Q: The target is a MerR family transcriptional regulator from Actinomycetes, possibly one domain of it: MRTSELAALAGVTIRTLRHYHQIGLIEEPGRSPNDYREYDVRHLARLLRIIRLTELGVPLAELPEVLDDPDAAADLLDRLDEEAAAGIRRLTSRRAVIAVLRQHGAMQDLPGCSGASSRPVPAPPMIPAPPMAGPGG

The starting nanobody, numbered sequentially, is: QVQLQESGGGLVQAGGSLRLSCAASGSTDSIAVMGWYRQAPGKEREFVAAITSGGRSSYADSVKGRFTISRDNAKNTVYLQMNSLKPEDTAVYYCAVVQETPSLRLYWGQGTQVTVSS

Predicted complex (target, then binder):
């Protein structure tokens, strides 16, 4: 397949593909009888792997080591998974804090609201900001 | 190892249609790319179409608008619907499959003959 066909199939620009050639991430393809570059499905699969890893935050400088070494690739994937798990924990804690603040803030914003409350609904956004009109509506 | 089983080739009149199939079996996890190449007598094997597991596809200019590639990821099967066939489409059509393991593995089918008569 030609350069443009490969780029389209991988969802990248021709400029990006040329850059990956220049830095050696993709091997030089064979040549047709007319001296055009002829990529095959192996080049496509390698390009897709490069794209996936860069989307996960892997620097281009690390890619040569992991693309051709299964043990290095496994170690990288383990590291990426650990980083993602830590991120999930951090965001989960953040959501819990937000939930506490919403409940306590809503109760404190209402006058005389120890145990019973109503709050004037601002023209809220068309969504229920959670401290919304109490049941009495 | 992945084994490929091609089917659907044959003789057809110009303007007709054929549908090629290629089923992958064996150790078929992580099949990233499935596609088709063809080789006419006295010519080099050339790209026809390929499709990724995410559904992106690409076609050689000579078949755009006439051929459609699709895949069934659950069956690890790729299809090539060939419409408006021309005598110049006559070739042996080869299934190609790339499996993404820690190393990339490429598999080829044995080929199926497509003959388009005028």
């Amino acid at each position: 397949m030609r350069t443009s066909e490969l780029a389209a199939l991988a969802g990248v620009t021709i400029r990006t593909l040329r850059h990956y050639h220049q830095i050696g991430l993709i091997e030089e393809p064979g040549r047709s009888p007319n001296d055009y570059r002829e990529y095959d499905v192996r080049h496509l699969a390698r390009l897709l792997r490069i794209i996936r890893l860069t989307e996960l935050g892997v620097p281009l400088a690390e890619l040569p080591e992991v693309l051709d070494d299964p043990d290095a690739a496994a170690d990288l994937l383990d590291r990426l998974d650990e980083e993602a798990a830590a991120g999930i924990r951090r965001l989960t804690s953040r959501r819990a804090v937000i939930a506490v603040l919403r409940q306590h803030g809503a109760m404190q914003d209402l006058p005389g609201c120890s145990g019973a409350s109503s709050r004037p609904v601002p023209a809220p956004p068309m969504i229920p900001a959670p401290p919304m009109a109490g049941p009495g509506g | 190892q992945v084994q490929l089983q091609e089917s659907g080739g044959g003789l057809v009149q110009a303007g007709g249609s054929l549908r090629l199939s290629c089923a992958a079996s064996g150790s078929t996890d992580s099949i990233a790319v499935m596609g088709w190449y063809r080789q006419a007598p006295g010519k080099e094997r050339e790209f026809v179409a390929a499709i990724t597991s995410g559904g992106r596809s690409s076609y050689a200019d000579s078949v755009k608008g006439r051929f459609t590639i699709s895949r069934d990821n659950a069956k690890n099967t790729v299809y090539l619907q060939m419409n408006s066939l021309k005598p110049e489409d006559t070739a042996v059509y080869y299934c190609a499959v790339v499996q993404e393991t820690p190393s990339l593995r490429l598999y080829w089918g044995q080929g199926t003959q497509v003959t388009v008569s005028s």

A: All structures and binding changes here are computed rather than measured, reflecting how a model rates each variant's interface.

Q: What do the replacements A50F, T52L and V98W do?

A: Predicted affinity decreases sharply, and no reliable pose remains. The binder's Ala50 and Thr52 in CDR2 lie by target Leu9, while its Val98 in CDR3 rests on target Val41 and Ala45. Larger side chains may overcrowd this hydrophobic surface.

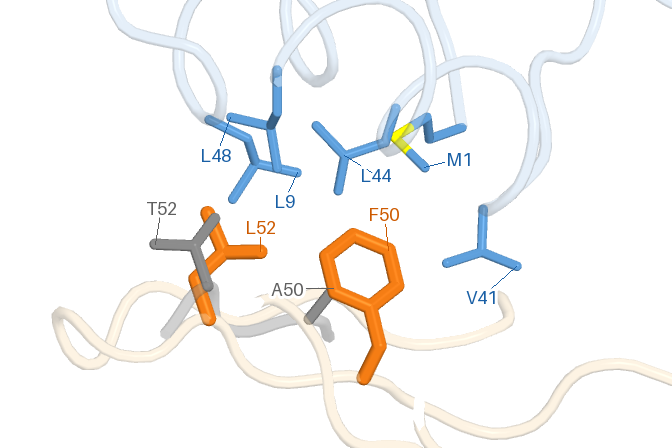
A50F and T52L near target Leu9, Val41, Leu44 and Leu48, with old side chains gray, new ones orange and target residues blue. In every panel, a dashed line is a polar contact in that particular model; a bond that most other predictions lack is treated as absent in the text.

Q: What about P102Y and L106E in CDR3?

A: Predicted affinity is essentially unchanged, so the starting design stays the parent. Tyr102 keeps proline's backbone hydrogen bond to target Arg49 and reaches beyond Pro70 to Ala73, Ala74 and Leu77. Glu106 forms a salt bridge with target Arg42 but gives up leucine's contact with Val41. Gains and losses may cancel.

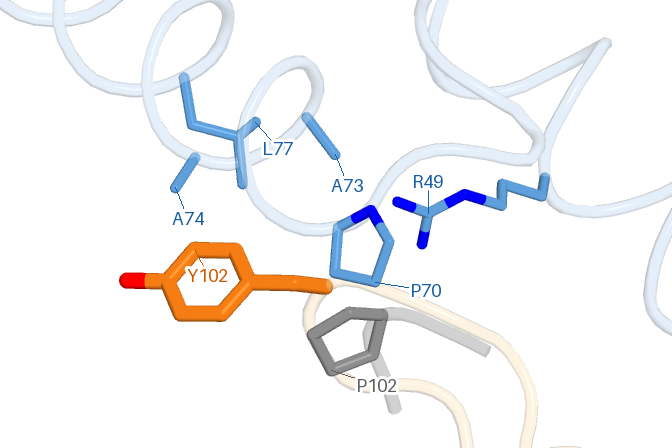
P102Y with target Arg49, Pro70, Ala73, Ala74 and Leu77.

Q: And T52E with P102D?

A: The pair is computed to be unfavorable, and the pose becomes uncertain. In the parent, Thr52 touches target Leu9 and Leu48, and Pro102 touches target Pro70. Acids plausibly suit neither nonpolar patch.

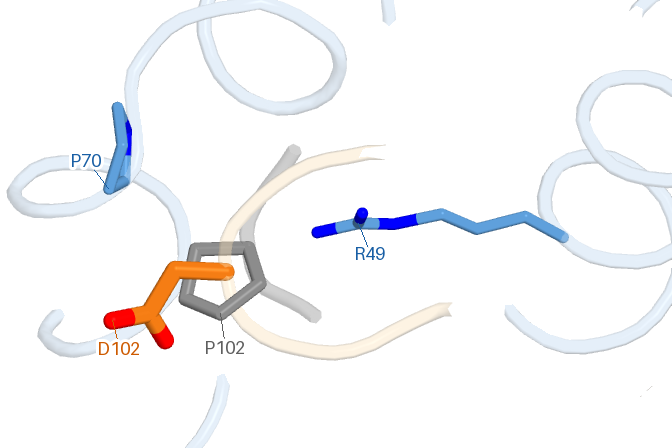
P102D, overlaid on the parent's pose, with target Arg49 and Pro70.

Q: How do T52Y and V98D fare?

A: They are predicted to weaken binding greatly, leaving no trustworthy pose. Tyrosine may be too large beside target Leu9 and Leu48, and aspartate would bring a charge against Val41 and Ala45. Either could be responsible.

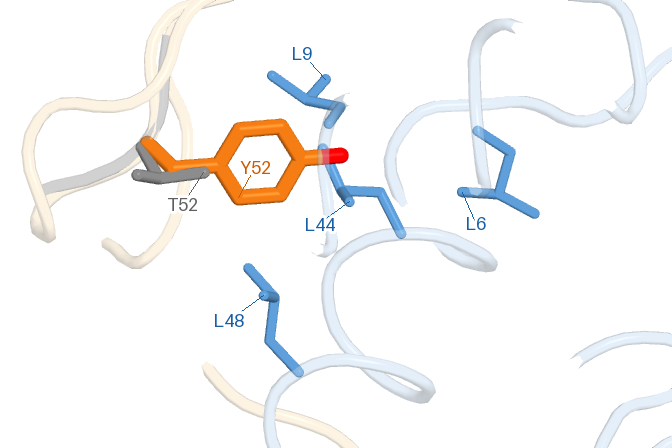
T52Y, overlaid on the parent's pose, with target Leu6, Leu9, Leu44 and Leu48.

Q: What follows from S58G, A96V and P102Q?

A: Predicted affinity increases, making this the parent. In CDR3, Val96 sits against target Val41, which alanine only grazed, and Gln102 still touches target Pro70. Yet backbone hydrogen bonds to target Arg49 disappear, and Gly58 in CDR2 loses serine's bond to the backbone of target Glu5. The contacts do not readily explain the gain.

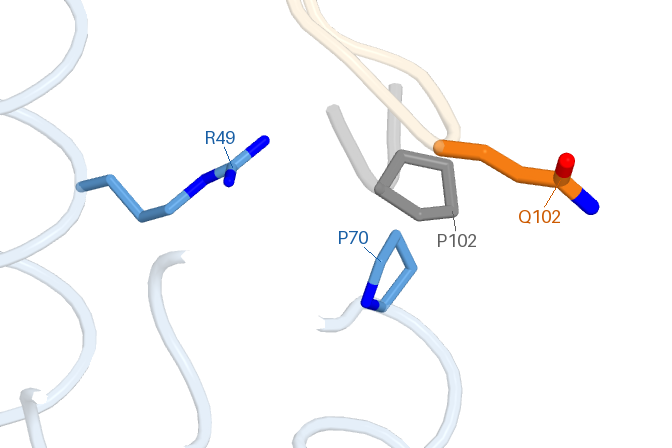
P102Q with target Arg49 and Pro70.

Q: What happens with A32V, T52L and G58Y?

A: This step is far inferior by the score, with no dependable pose. The binder's Ala32 in CDR1 and Thr52 lie by target Leu48, and its Gly58 by target Leu9. All three grow, suggesting too little room along these leucines.

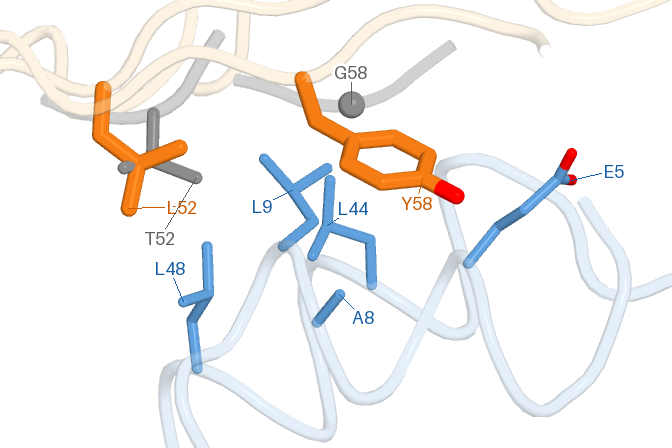
T52L and G58Y near target Glu5, Ala8, Leu9, Leu44 and Leu48.

Q: And V96A with S103G?

A: They are predicted to strengthen binding, and both carry forward. Restoring Ala96 gives up the close contact with target Val41, so that contact seems dispensable. Gly103, like serine, only brushes target Arg49. Glycine might help CDR3 bend, but the contacts show no cause.

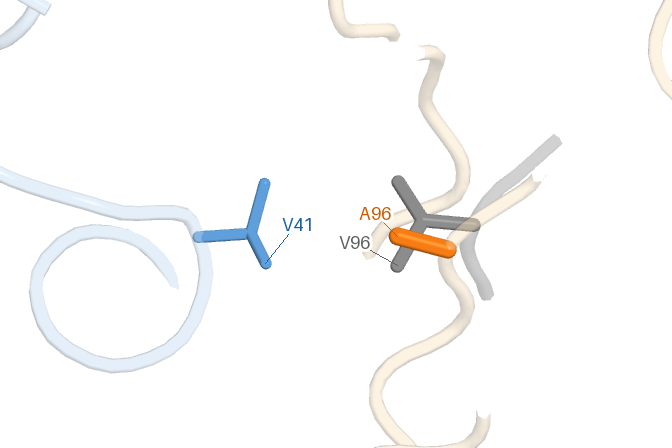
V96A with target Val41.

Q: What do T52F, G103Q and L106K bring?

A: A large decrease in predicted affinity, and no credible pose. Phenylalanine adds bulk where Thr52 meets target Leu48, and glutamine removes glycine's flexibility near target Arg49. Lysine puts a positive charge where Leu106 rests on target Arg42, which could repel it.

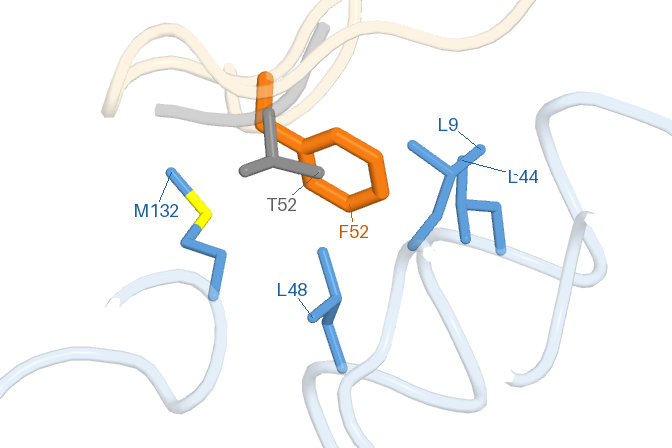
T52F with target Leu9, Leu44, Leu48 and Met132.

Q: How about G58L, Y59W and E100D?

A: The combination is computed to be strongly unfavorable. Leu58 gains contact with target Met1 and Leu9, while neighboring Trp59 makes no lasting contact. In CDR3, the shorter Asp100 keeps the salt bridges to target Arg49 and Arg52 but no longer lies along Arg49. Keeping the charge pairs is evidently not enough here.

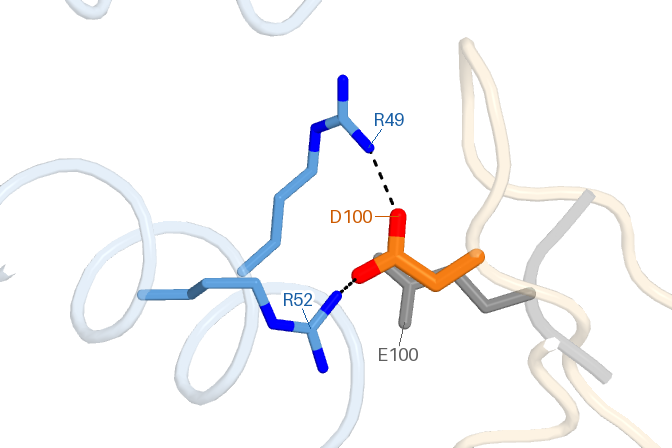
E100D with target Arg49 and Arg52.

Q: What do Q102Y and L106E do to this parent?

A: Predicted affinity increases, giving a new parent with a shifted pose. Tyr102 regains the backbone hydrogen bond to target Arg49 and spreads its ring over Pro70, Ala74 and Leu77. Glu106 pairs with target Arg42, and the binder's framework residues Tyr37 and Phe47 now engage target Asp40. Tyr102 and Glu106 made no net difference in the starting design, so their value may depend on Gly58 or Gly103.

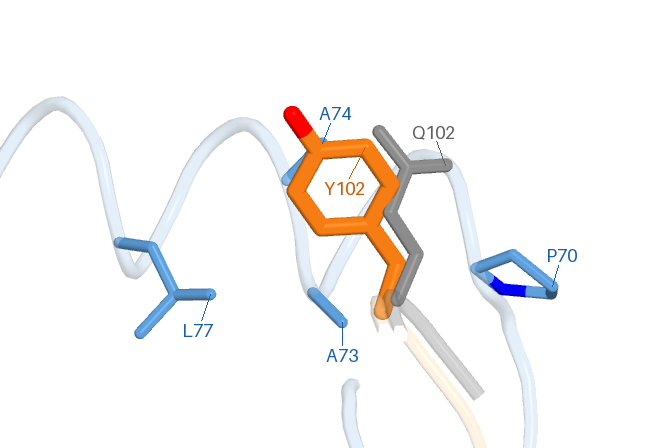
Q102Y, with the old binder overlaid on the new pose, beside target Pro70, Ala73, Ala74 and Leu77.

Q: What comes of A50K, R56W and G58H in CDR2?

A: They are predicted to weaken binding severely, and the pose cannot be trusted. The parent's Arg56 hydrogen bonds to the backbone of target Ala8 and Leu9, which tryptophan is unlikely to reproduce. Lys50 would bring a charge near target Val41 and Leu44, and His58 adds bulk near Leu9.

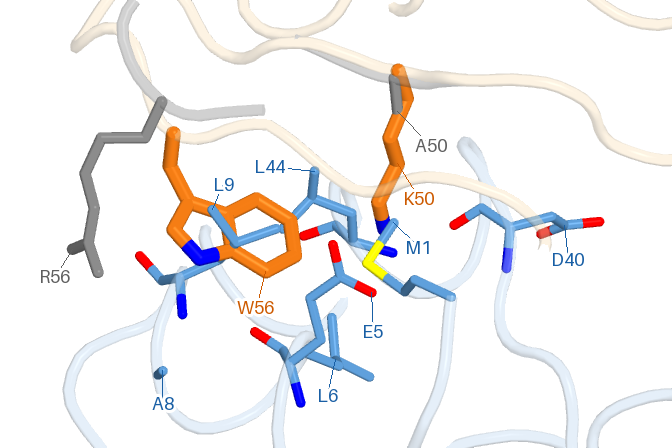
A50K and R56W, overlaid on the parent's pose, near target Met1, Ala8, Leu9, Asp40 and Leu44.

Q: And S57N with G103H?

A: This variant is inferior by the score. Asn57 in CDR2 only skims target Leu9, while His103 gains contact with target Pro70. However, the binder's Tyr37 loses its hydrogen bond to target Asp40, and its Phe47 leaves Asp40 and Val41. Those framework losses may outweigh the addition.

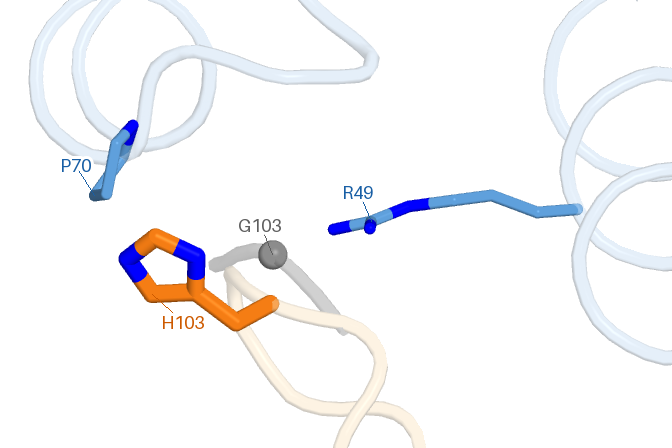
G103H with target Arg49 and Pro70.

Q: What is the effect of G58M and T101Q?

A: Predicted affinity decreases steeply. Gln101 in CDR3, like threonine, hardly meets target Arg49. Met58 reaches target Met1 and Leu9, but the binder's Arg56 and Tyr59 lose hydrogen bonds to target Ala8 and Glu5, respectively. A large residue at 58 may push CDR2 out of place.

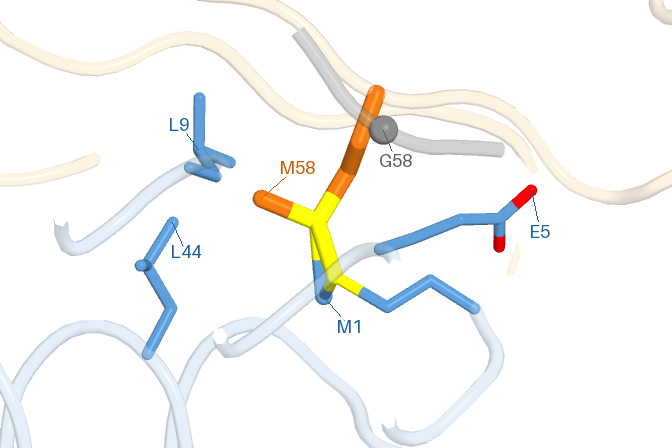
G58M with target Met1, Glu5, Leu9 and Leu44.

Q: How do V33I and Y102Q compare?

A: They are far inferior by the score, and the pose moves. Ile33 in CDR1 trades target Val41 for Leu48. Gln102 loses the backbone bond to target Arg49 and the ring's broad contact, and the framework lets go of target Asp40. Glutamine served in earlier parents, so it may not explain the whole drop.

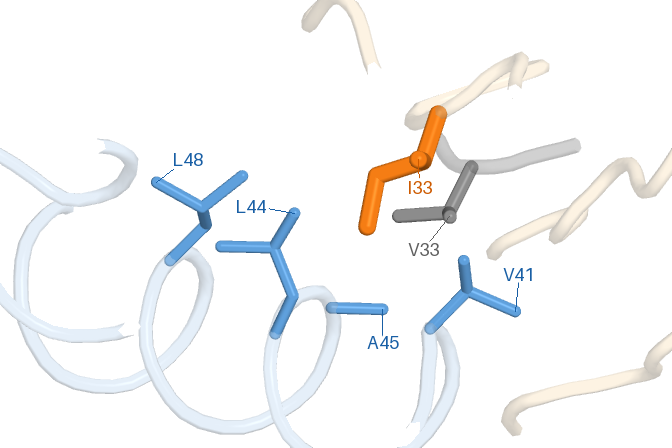
V33I with target Val41, Leu44, Ala45 and Leu48.

Q: What about S57T and L104V?

A: These are computed to be highly unfavorable. Thr57 remains marginal to the interface. In CDR3, Leu104 spans target Ala45, Arg46 and Arg49, whereas the shorter valine keeps Ala45 and otherwise meets Arg42, gaining a backbone hydrogen bond. The pose shifts and the binder's Tyr37 leaves target Asp40, so leucine's reach may help position the binder.

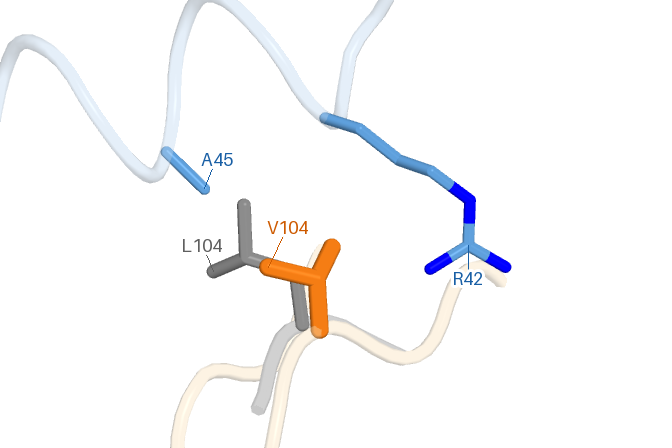
L104V, with the old binder overlaid on the new pose, beside target Arg42 and Ala45.

Q: And Y59S with L104Y?

A: Predicted affinity decreases. Ser59 lacks the backbone hydrogen bond that Tyr59 makes to target Glu5, and Tyr104 keeps target Ala45 and Arg46 but misses Arg49. Again the pose shifts and the framework loses target Asp40.

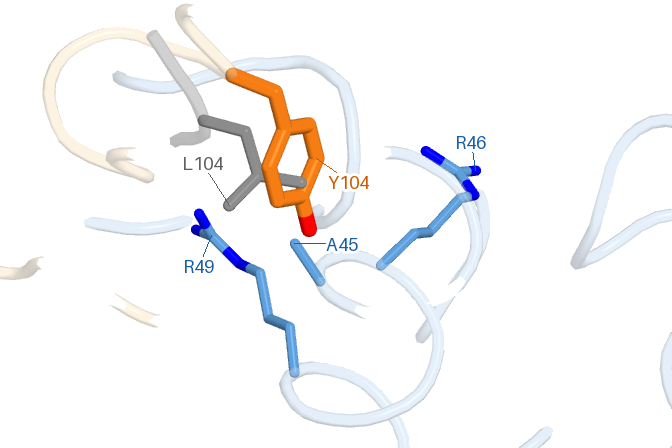
L104Y with target Ala45, Arg46 and Arg49.

Q: What do E100Q, Y102D and L104H change?

A: Together they are predicted to weaken binding. Neutral Gln100 hydrogen bonds to the backbone of target Ala45 but forfeits the salt bridges to Arg49 and Arg52. Asp102 keeps the backbone bond to target Arg49 but abandons Pro70, Ala74 and Leu77. His104 preserves leucine's contacts, making the other replacements likelier causes.

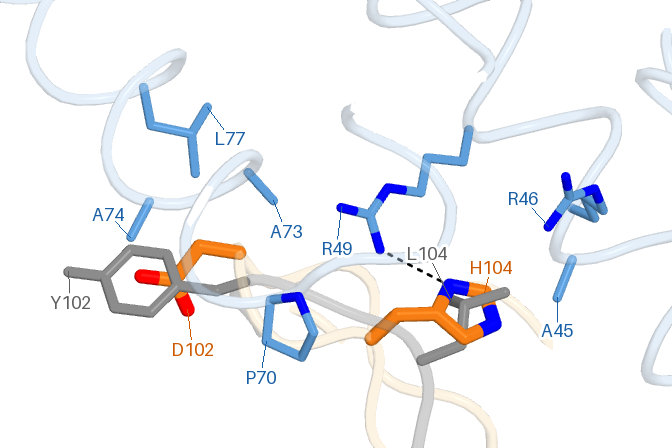
Y102D and L104H near target Ala45, Arg46, Arg49, Pro70, Ala74 and Leu77.

Q: How do D29F, S53R and S57A fare?

A: This step is superior by the score and becomes the parent. Positions 29 in CDR1 and 53 in CDR2 make no persistent target contact before or after, and Ala57, like serine, only grazes target Glu5 and Leu9. The binder's Tyr102 now also touches target Ala73, but any benefit seems indirect and cannot be assigned to one replacement.

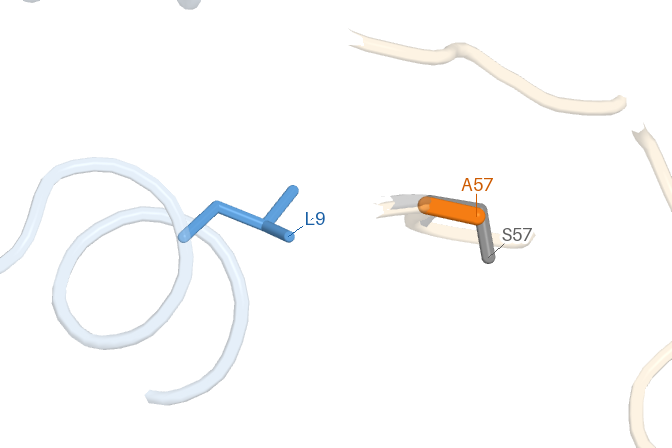
S57A with target Leu9.

Q: Which design is best overall?

A: This last parent, which has a confidently modelled interface and far higher predicted affinity than the start. It carries D29F, S53R, S57A, S58G, P102Y, S103G and L106E: QVQLQESGGGLVQAGGSLRLSCAASGSTFSIAVMGWYRQAPGKEREFVAAITRGGRAGYADSVKGRFTISRDNAKNTVYLQMNSLKPEDTAVYYCAVVQETYGLREYWGQGTQVTVSS

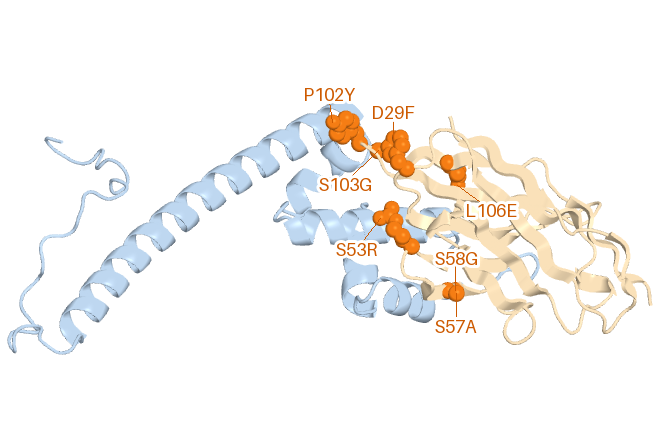
The final complex, with the target pale blue, the binder pale orange and side chains that differ from the start as orange spheres.

Q: What does this target want from a binder?

A: The predictions favor a CDR3 fitted to the target's arginine-rich helix. Glu100 supplies negative charge for target Arg49 and Arg52, and Leu104 lies across Ala45, Arg46 and Arg49. Glu106 sits against target Arg42, although the final model shows no salt bridge there. Tyr102, next to flexible Gly103, lays an aromatic ring over target Pro70, Ala73, Ala74 and Leu77.

They also favor compact side chains, namely Val33, Ala50, Thr52 and Val98, against the target's hydrophobic Val41, Leu44 and Ala45. Around these, the binder's Tyr37 and Phe47 hold target Asp40 and Val41, while its Arg56 and Tyr59 hydrogen bond to target Ala8 and Glu5. Its Asp61 and Lys64 form salt bridges with target Arg2 and Glu5.

The predictions disfavor bulk at binder positions 50, 52 and 58, charge against nonpolar patches, and changes that pull the framework off target Asp40. Since every step combines replacements, these preferences are inferences, and added contacts alone do not ensure higher predicted affinity.